# Side-chain preferences of a minibinder against ribosomal protein uS8c

A tyrosine on a surface loop was the most distinctive residue of the binding site on uS8c, a small ribosomal subunit protein from Mesangiospermae. Nearby lay a target helix bearing both charged and hydrophobic side chains, and a 67-residue minibinder was modelled across these features, mainly through its second and third helices. All structures and binding effects described here were computed, and would need experiments to confirm them.

Target sequence: MGRRILNDALRTMVNADRRGKATALLQPISGVMVSFLNIMKHRGYIKNFEVIDPHRVGKINVELHGRIKDCKALTYRQDLRAKEIEQYRIRMLPTRQWGYVVVTTPNGVLDHEEAIRQNVGGQVLGYFH

Starting binder sequence: QSPFYERLRRRLLRALAENADNGHEAMLQFQDIIEEVEDDPDVSEEEKEEIMAELNRIFRRFIFEHQ

Modelled complex:
């Protein structure tokens, strides 16, 4: 059920972004959520985010700019070998030209481009486009 | 194989056939089927895991094998 918690937080963010809000507040905080958001920031889908009160029940404030079409965490286990990642991306994302699959790997939480570059597989965490 | 599994298996196979050219839609329907398994109050957690693993084997063949 932890995957539903992550997915619910991502839905809160996407709903805020679609409504044109400047920020979204996400909780409960998790390391996986921070890692997912770092990838989204690096790829320009969010402006920034800030962890608030990490020593207590932490929260994440996300700065938005209307770039997110959809963002989801998988609710089921999907493991990929490094050589399977590209075919998975092509078949599962709605377009071949943009969007990212996020994978939990032995080398950390990576998007599919970085996972392919590092030649590592892992478990699909989710996607955004 | 249980009647519950067989119903879900047939539903999955239909979804894959109908969405052979739309993997994203197939994935969304697969996720709906998996959530139905997870949410069933009458099936043990062990049987749920077995069913989801079997259904995912079918879904992986759809993803990675030639059509």
């Amino acid at each position: 059920m932890g995957r539903r918690i992550l997915n619910d937080a991502l839905r809160t963010m996407v709903n805020a972004d679609r409504r044109g809000k400047a920020t979204a507040l996400l909780q409960p905080i998790s390391g996986v959520m921070v890692s997912f958001l770092n990838i989204m920031k690096h790829r320009g889908y969010i402006k920034n985010f800030e962890v608030i009160d990490p020593h207590r029940v932490g929260k994440i404030n996300v700065e938005l700019h209307g770039r997110i079409k959809d963002c989801k965490a998988l609710t089921y286990r999907q493991d990929l070998r490094a050589k399977e990642i590209e075919q998975y991306r092509i078949r599962m994302l709605p377009t071949r030209q943009w969007g990212y699959v996020v994978v939990t790997t032995p080398n950390g939480v990576l998007d599919h481009e970085e996972a392919i570059r590092q030649n590592v597989g892992g478990q699909v965490l989710g996607y955004f486009h | 194989q249980s009647p519950f599994y067989e119903r879900l298996r047939r539903r999955l196979l239909r979804a894959l056939a109908e969405n052979a050219d739309n993997g994203h839609e197939a994935m969304l329907q697969f996720q709906d089927i998996i959530e139905e398994v997870e949410d069933d109050p009458d099936v043990s957690e062990e049987e749920k895991e077995e069913i989801m693993a079997e259904l995912n084997r079918i879904f992986r063949r759809f993803i990675f094998e030639h059509q």

Each variant was made from the best design available at that point, called the working design. All swaps were in the binder.

## 1. Q31E/E54R/H66P

Q31, in helix 2, rested against the target's T75 and the loop tyrosine, Y76. The binder's E54, in helix 3, and H66, in the tail, had no lasting contacts. The prediction for Q31E/E54R/H66P was that binding went sharply down. The variant could not be placed reliably on the target, and no single swap could be blamed. The starting sequence remained the working design.

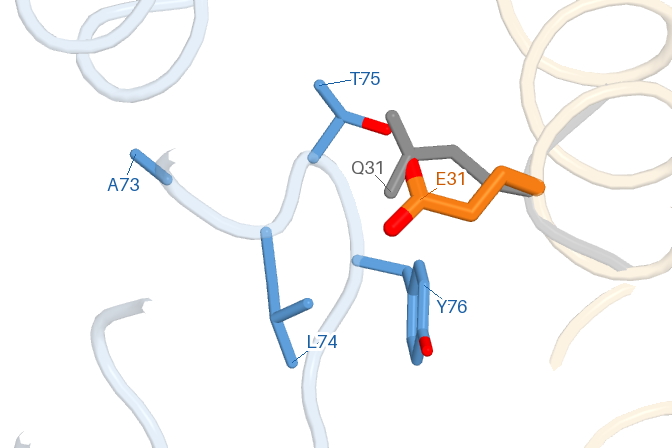
Q31E, overlaid on the earlier pose, with the old side chain in gray, the new one in orange and target residues A73, L74, T75 and Y76 in blue. In every panel, a dashed line is a polar contact in that particular model; the description keeps to bonds found in a majority of the models.

## 2. E25R/F30Y/H66P

F30, in helix 2, lay against the target's Y76, while the binder's E25 and H66 had no steady partners. When E25R/F30Y/H66P was introduced, predicted binding improved. Y30 kept the aromatic contact, R25 and P66 stayed free, and the backbone of the binder's F64 gained a hydrogen bond to the target's Q87. The contacts did not reveal which swap helped, and all three were carried forward.

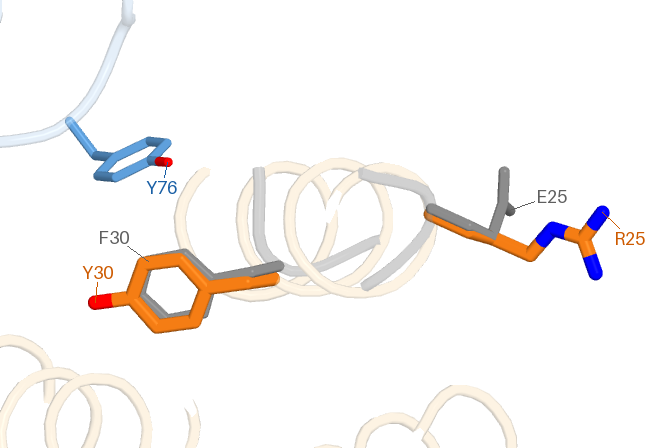
F30Y and E25R, shown with the target's Y76.

## 3. L28Q/F64H

L28, in helix 2, only grazed the target's K72 and Y127. F64, in helix 3, nestled among the target's L80, E84, Q87 and Y88. With the binder carrying L28Q/F64H, affinity was expected to fall steeply. Q28 grazed the same residues, but H64 retained only E84, which pointed to position 64 as the likelier cause.

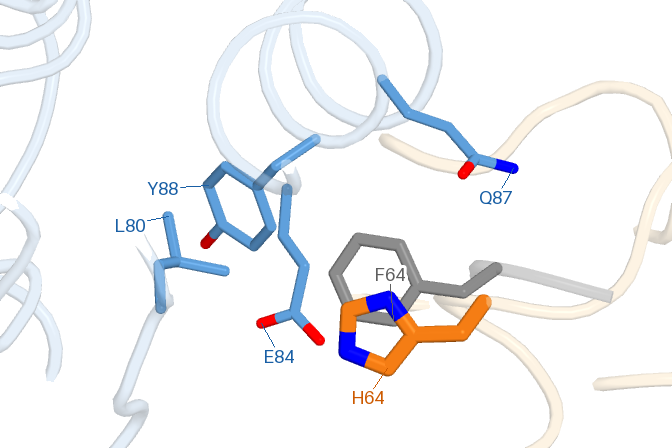
F64H beside target residues L80, E84, Q87 and Y88.

## 4. F64H

This variant changed only F64, whose ring met the target's L80, E84, Q87 and Y88 and whose backbone bonded to Q87. Checked in silico, F64H looked like a major downgrade. Histidine again touched only E84, so this swap was damaging by itself. Its smaller, more polar ring probably made a poor cover for the hydrocarbon surfaces of this patch.

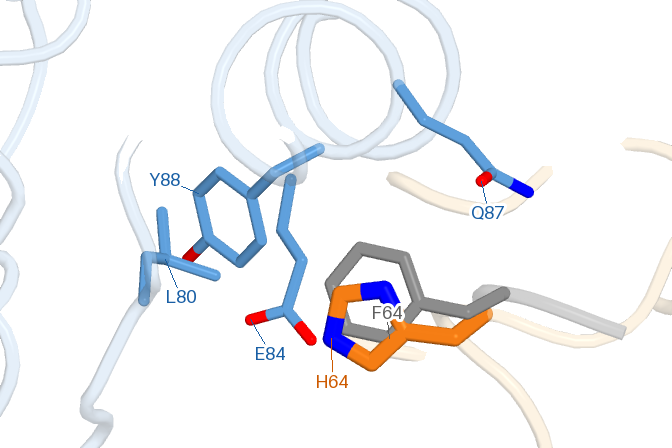
F64H as a single swap, with the target's L80, E84, Q87 and Y88.

## 5. M27V/F59S/F64D

M27, in helix 2, leaned on the target's M92 and Y127. In helix 3, F59 brushed the target's Y76, Q78 and M92, and F64 covered the patch around L80. For the M27V/F59S/F64D variant, predicted affinity declined greatly, and no dependable binding arrangement emerged. Shortening three hydrophobic side chains, while putting an acid near the target's E84, plausibly removed too much of the interface.

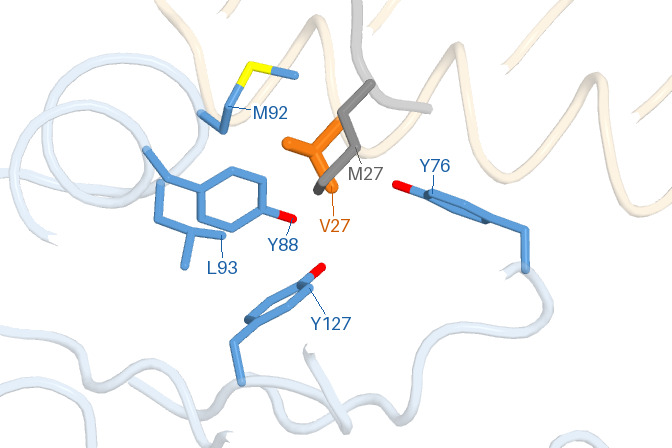
M27V with target residues Y76, Y88, M92, L93 and Y127.

## 6. I34V/F64S

I34, in helix 2, touched the target's Y76, and F64 sat against the target's L80, E84, Q87 and Y88. The computed verdict on I34V/F64S was that binding went far down. V34 still reached Y76, whereas S64 merely skimmed Q87. As with histidine, the loss of a large nonpolar ring at position 64 seemed the main cost, although I34V was not tested alone.

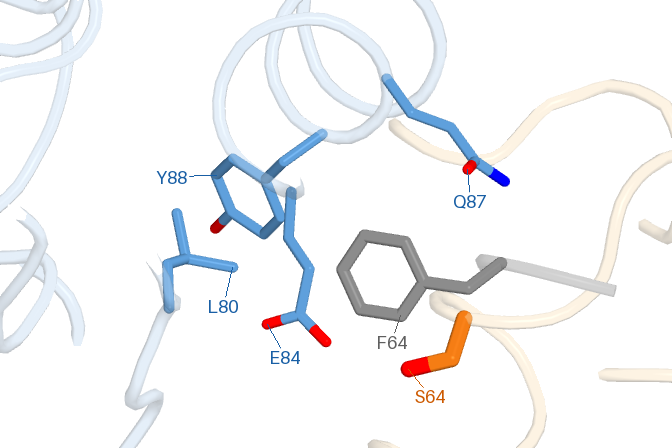
F64S with target residues L80, E84, Q87 and Y88.

## 7. A20P/F59Y/I63L

The backbone of A20, in a binder loop, hydrogen-bonded to the target's R91. F59 lightly touched the target's Y76, Q78 and M92, while I63, also in helix 3, pressed on Y88 and M92 and bonded through its backbone to Q87. When A20P/F59Y/I63L entered the working design, modelled binding declined. Both backbone bonds survived, but L63 exchanged M92 for R91, Y59 also lost M92, and F64 lost its bond to Q87. A poorer fit along the target helix may have been responsible.

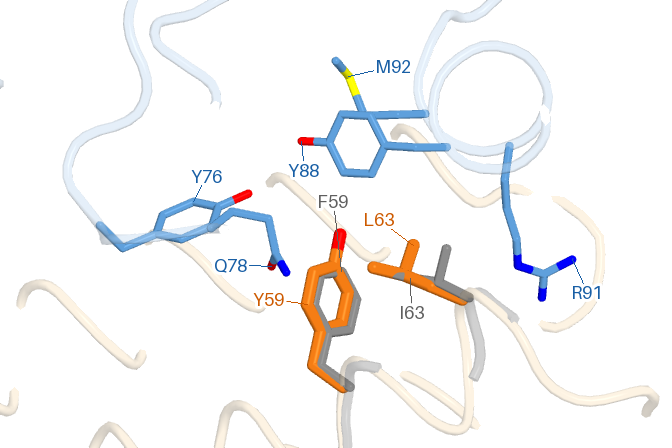
I63L and F59Y with the target's Y76, Q78, Y88, R91 and M92.

## 8. M27V/R60E/I63E

M27 and I63 both contacted the target's M92. R60, in helix 3, formed a salt bridge with the target's E84 and a hydrogen bond to the backbone of D79. A binder carrying M27V/R60E/I63E was predicted to lose much of its affinity. No trustworthy complex was obtained. The new acids would have faced an acidic residue and a hydrophobic surface, both plausible penalties, but their effects could not be separated from that of M27V.

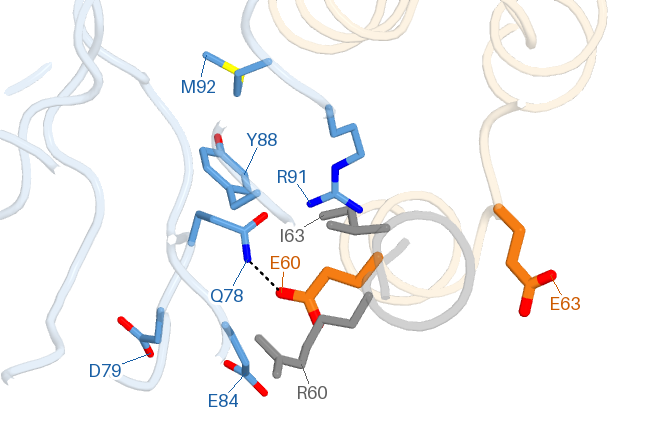
R60E and I63E with the target's Q78, D79, E84, Y88, R91 and M92.

## 9. Q31E/A53R

In the working design, Q31 touched the target's Y76, and A53, in helix 3, had no regular partner. Assessed computationally, Q31E/A53R looked like an upgrade. E31 stayed against Y76 and hydrogen-bonded to the target's T75, which lost its bond to the binder's E35. R53 made no lasting contact, so the glutamate was the likelier contributor. Both swaps were kept, and the result suggested that Q31E alone did not explain the loss in variant 1.

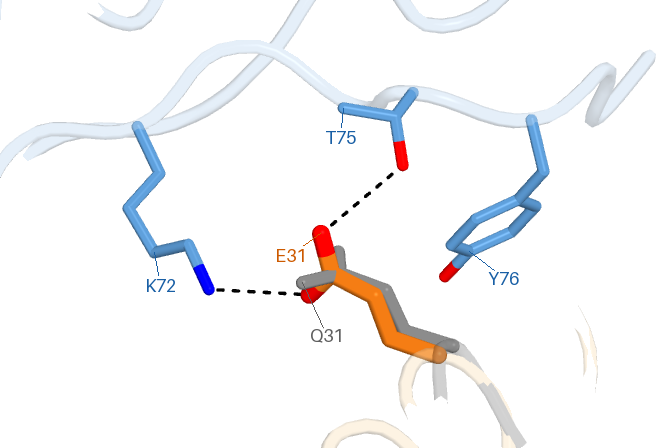
Q31E with target residues K72, T75 and Y76.

## 10. R60F

R60 bonded to the target's E84 and D79, but also lay near the positive charge of the target's R81. For the R60F variant, computed affinity improved, and the swap joined the working design. F60 lay against E84. Elsewhere, the binder's M27 and E31 reached the target's L74, and E31 gained a bond to the T75 backbone. A well-fitting ring, together with relief from charge repulsion, may have outweighed the lost polar bonds, since exposed salt bridges often contribute little.

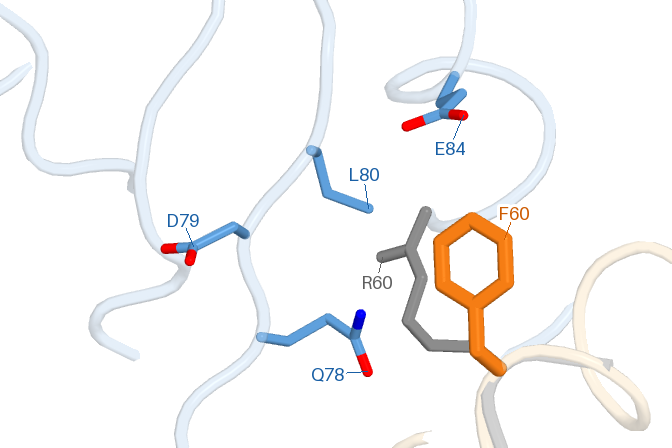
R60F with target residues Q78, D79, L80 and E84.

## 11. E31Q

E31 now contacted the target's K72, L74, T75 and Y76, hydrogen-bonding to the T75 side chain and the backbone of T75 and Y76. The prediction for the reversion E31Q was that binding went steeply down. Q31 kept only a bond to the T75 backbone, and the binder's M27 and Y30 lost contact with Y76. Because glutamine and glutamate are similar in size, the carboxylate itself appeared to matter, probably as a strong hydrogen-bond acceptor near the positive K72.

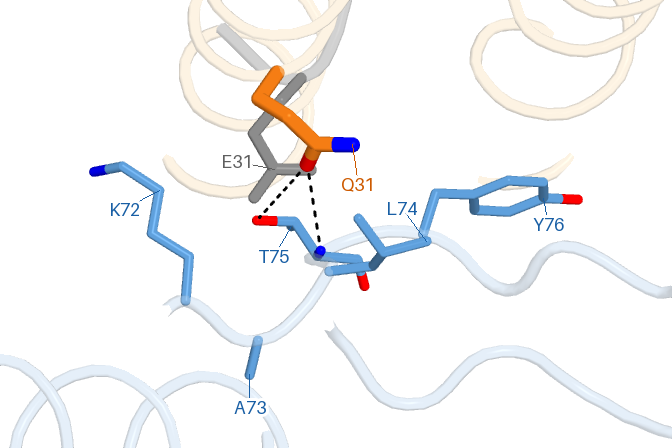
E31Q with the target's K72, A73, L74, T75 and Y76.

## 12. V43L/E49R/R61H

E49, in helix 3, formed a salt bridge with the target's R77. Neither V43, in a binder loop, nor R61, in helix 3, engaged the target steadily. When V43L/E49R/R61H was introduced, predicted binding declined. None of the new residues held a contact. Charge reversal opposite R77 was the simplest explanation, though the other swaps could have affected the binder's fold.

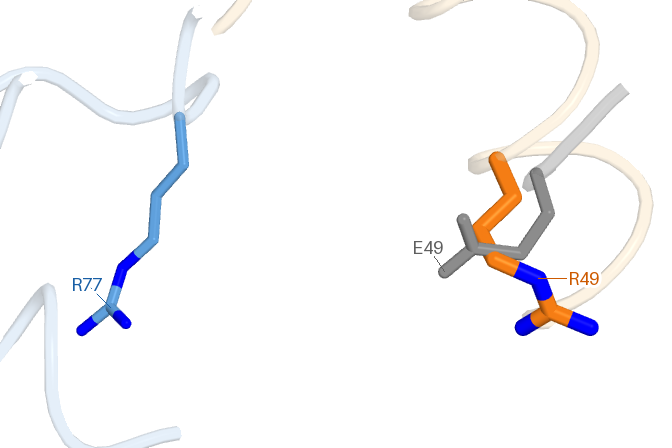
E49R with the target's R77.

## 13. L28I/E49Q/F60W

L28 rested on the target's K72, E49 paired with its R77, and F60 lay on its E84. With L28I/E49Q/F60W in place, affinity was expected to fall sharply. I28 and Q49 lost their partners, and the bulkier W60 met the target's Q78 instead of E84. The binder's M27 and Y30 also parted from Y76, so several disruptions may have added together.

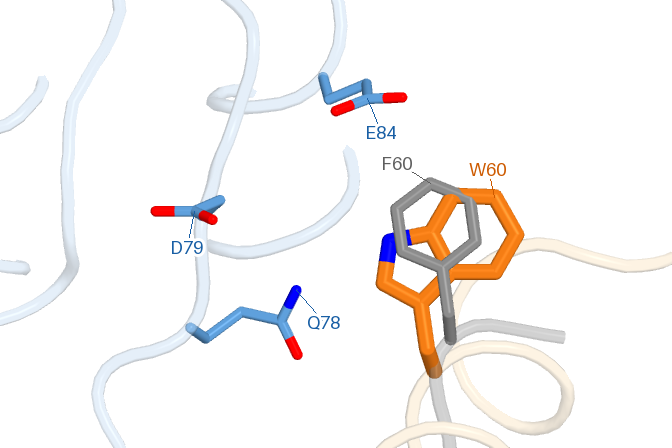
F60W with target residues Q78, D79 and E84.

## 14. E31K/F60L

E31 hydrogen-bonded to the target's T75 and Y76, while F60 contacted the target's E84. Checked in silico, E31K/F60L looked like a severe downgrade, and the binder's position became uncertain. Lysine's charged amine cannot accept hydrogen bonds and would probably repel the target's K72, although F60L may have shared the blame.

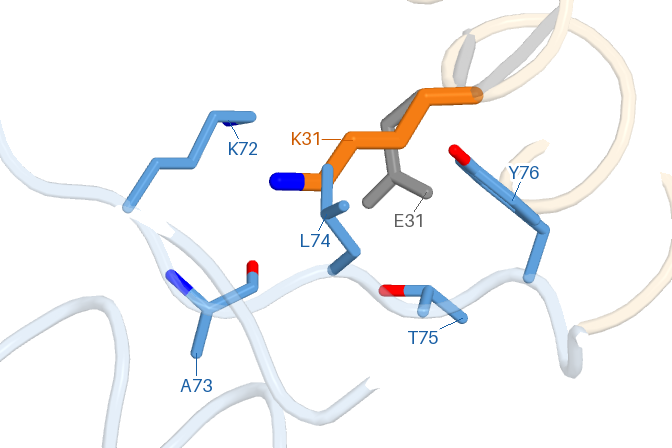
E31K, overlaid on the earlier pose, with the target's K72, A73, L74, T75 and Y76.

## 15. I34Y/F59E/I63K

I34 touched the target's T75 and Y76, F59 spanned its Y76 and M92, and I63 lay on its Y88. For the I34Y/F59E/I63K variant, modelled affinity declined drastically, with no credible placement on the target. Burying charges at positions 59 and 63 would likely have been costly, because charged groups must shed water to enter a nonpolar interface. The part played by I34Y was unresolved.

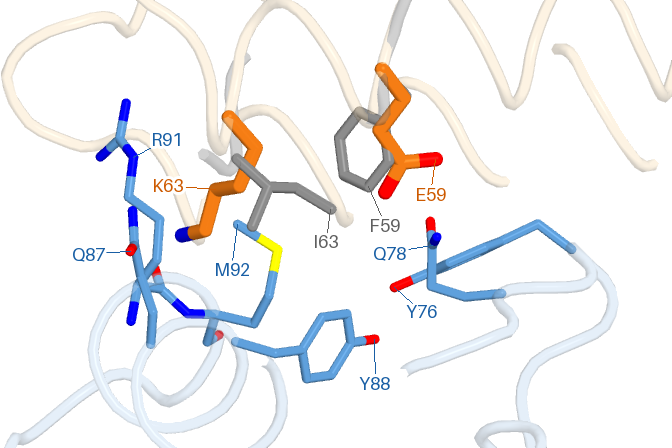
F59E and I63K, overlaid on the earlier pose, with the target's Y76, Q78, Q87, Y88, R91 and M92.

## 16. N56S

N56, in helix 3, hydrogen-bonded to the target's Q78 and to the backbone of R77. The computed call for N56S was that binding went far down. S56 held no steady contact, and the binder's E31 lost its bond to the target's Y76 backbone. Serine, though also polar, was probably too short to replace an amide that helped hold the binder against the loop.

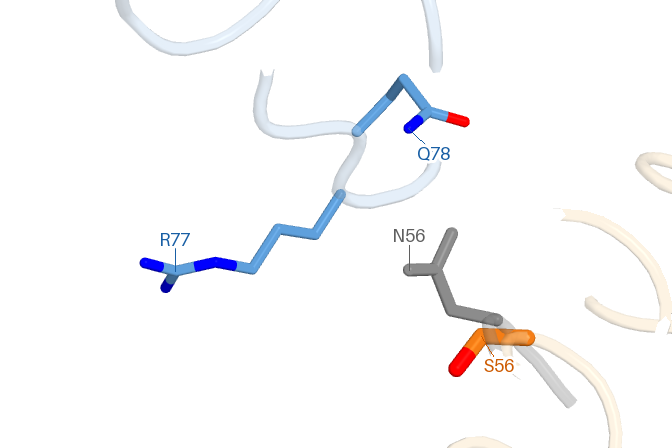
N56S with target residues R77 and Q78.

## 17. Y30H/E31D/F60I

Y30 lay against the target's Y76, E31 bonded to its T75 and Y76, and F60 touched its E84. When Y30H/E31D/F60I was introduced, predicted binding declined steeply. The binder shifted on the target: H30 lost contact, D31 held T75 but not Y76, and I60 moved to Q78. Shrinking three interface residues together may have unseated it.

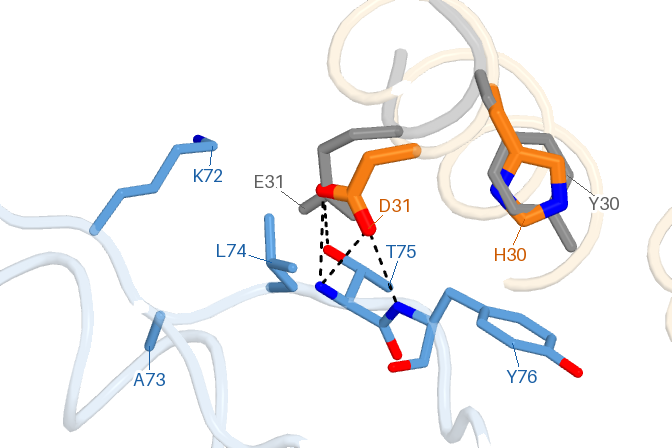
E31D and Y30H with the target's K72, A73, L74, T75 and Y76.

## 18. E31D/E35I

E31 was bonded to the target's T75 and Y76, while E35, a turn further along helix 2, only brushed the target's K72 and T75. With the binder carrying E31D/E35I, affinity was expected to hold roughly steady. D31 preserved the bonds to the T75 and Y76 backbone, and I35 settled against the target's R4 and T75. The shorter acid seemed tolerable here, though I35 may have offset a loss. The working design was left unchanged.

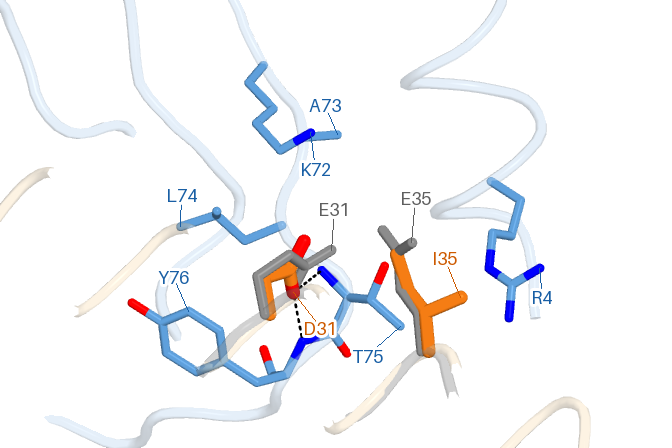
E31D and E35I with the target's R4, K72, A73, L74, T75 and Y76.

## The final design and what the target favored

Variant 10 was the best design overall. It carried E25R/F30Y/Q31E/A53R/R60F/H66P and was predicted to bind far better than the starting binder.

Final binder sequence: QSPFYERLRRRLLRALAENADNGHRAMLQYEDIIEEVEDDPDVSEEEKEEIMRELNRIFFRFIFEPQ

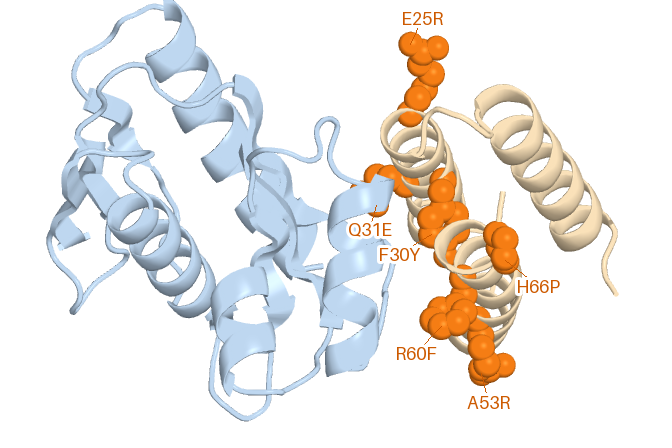
The final complex, with the target in pale blue, the binder in pale orange and side chains that differ from the start as orange spheres.

Along the target's loop from T75 to Q78, the predictions favored specific polar partners: an acid at binder position 31 and asparagine at 56, each supported by a single swap. Glutamate at 49, opposite the target's R77, had support only from combined swaps. The binder's M27, Y30, I34 and F59 surrounded the target's Y76 with aromatic and nonpolar surface, while the binder's H24, never varied, bonded to the backbone of the target's M92.

Along the target helix, the predictions favored phenylalanine at binder positions 60 and 64 and, less directly, isoleucine at 63. They argued most clearly against glutamine at 31, serine at 56 and smaller, polar residues at 64. Positive charge at 31 or 49, any charge at 59 or 63, and tryptophan, leucine or isoleucine at 60 also seemed best avoided, although each was tested only alongside other swaps.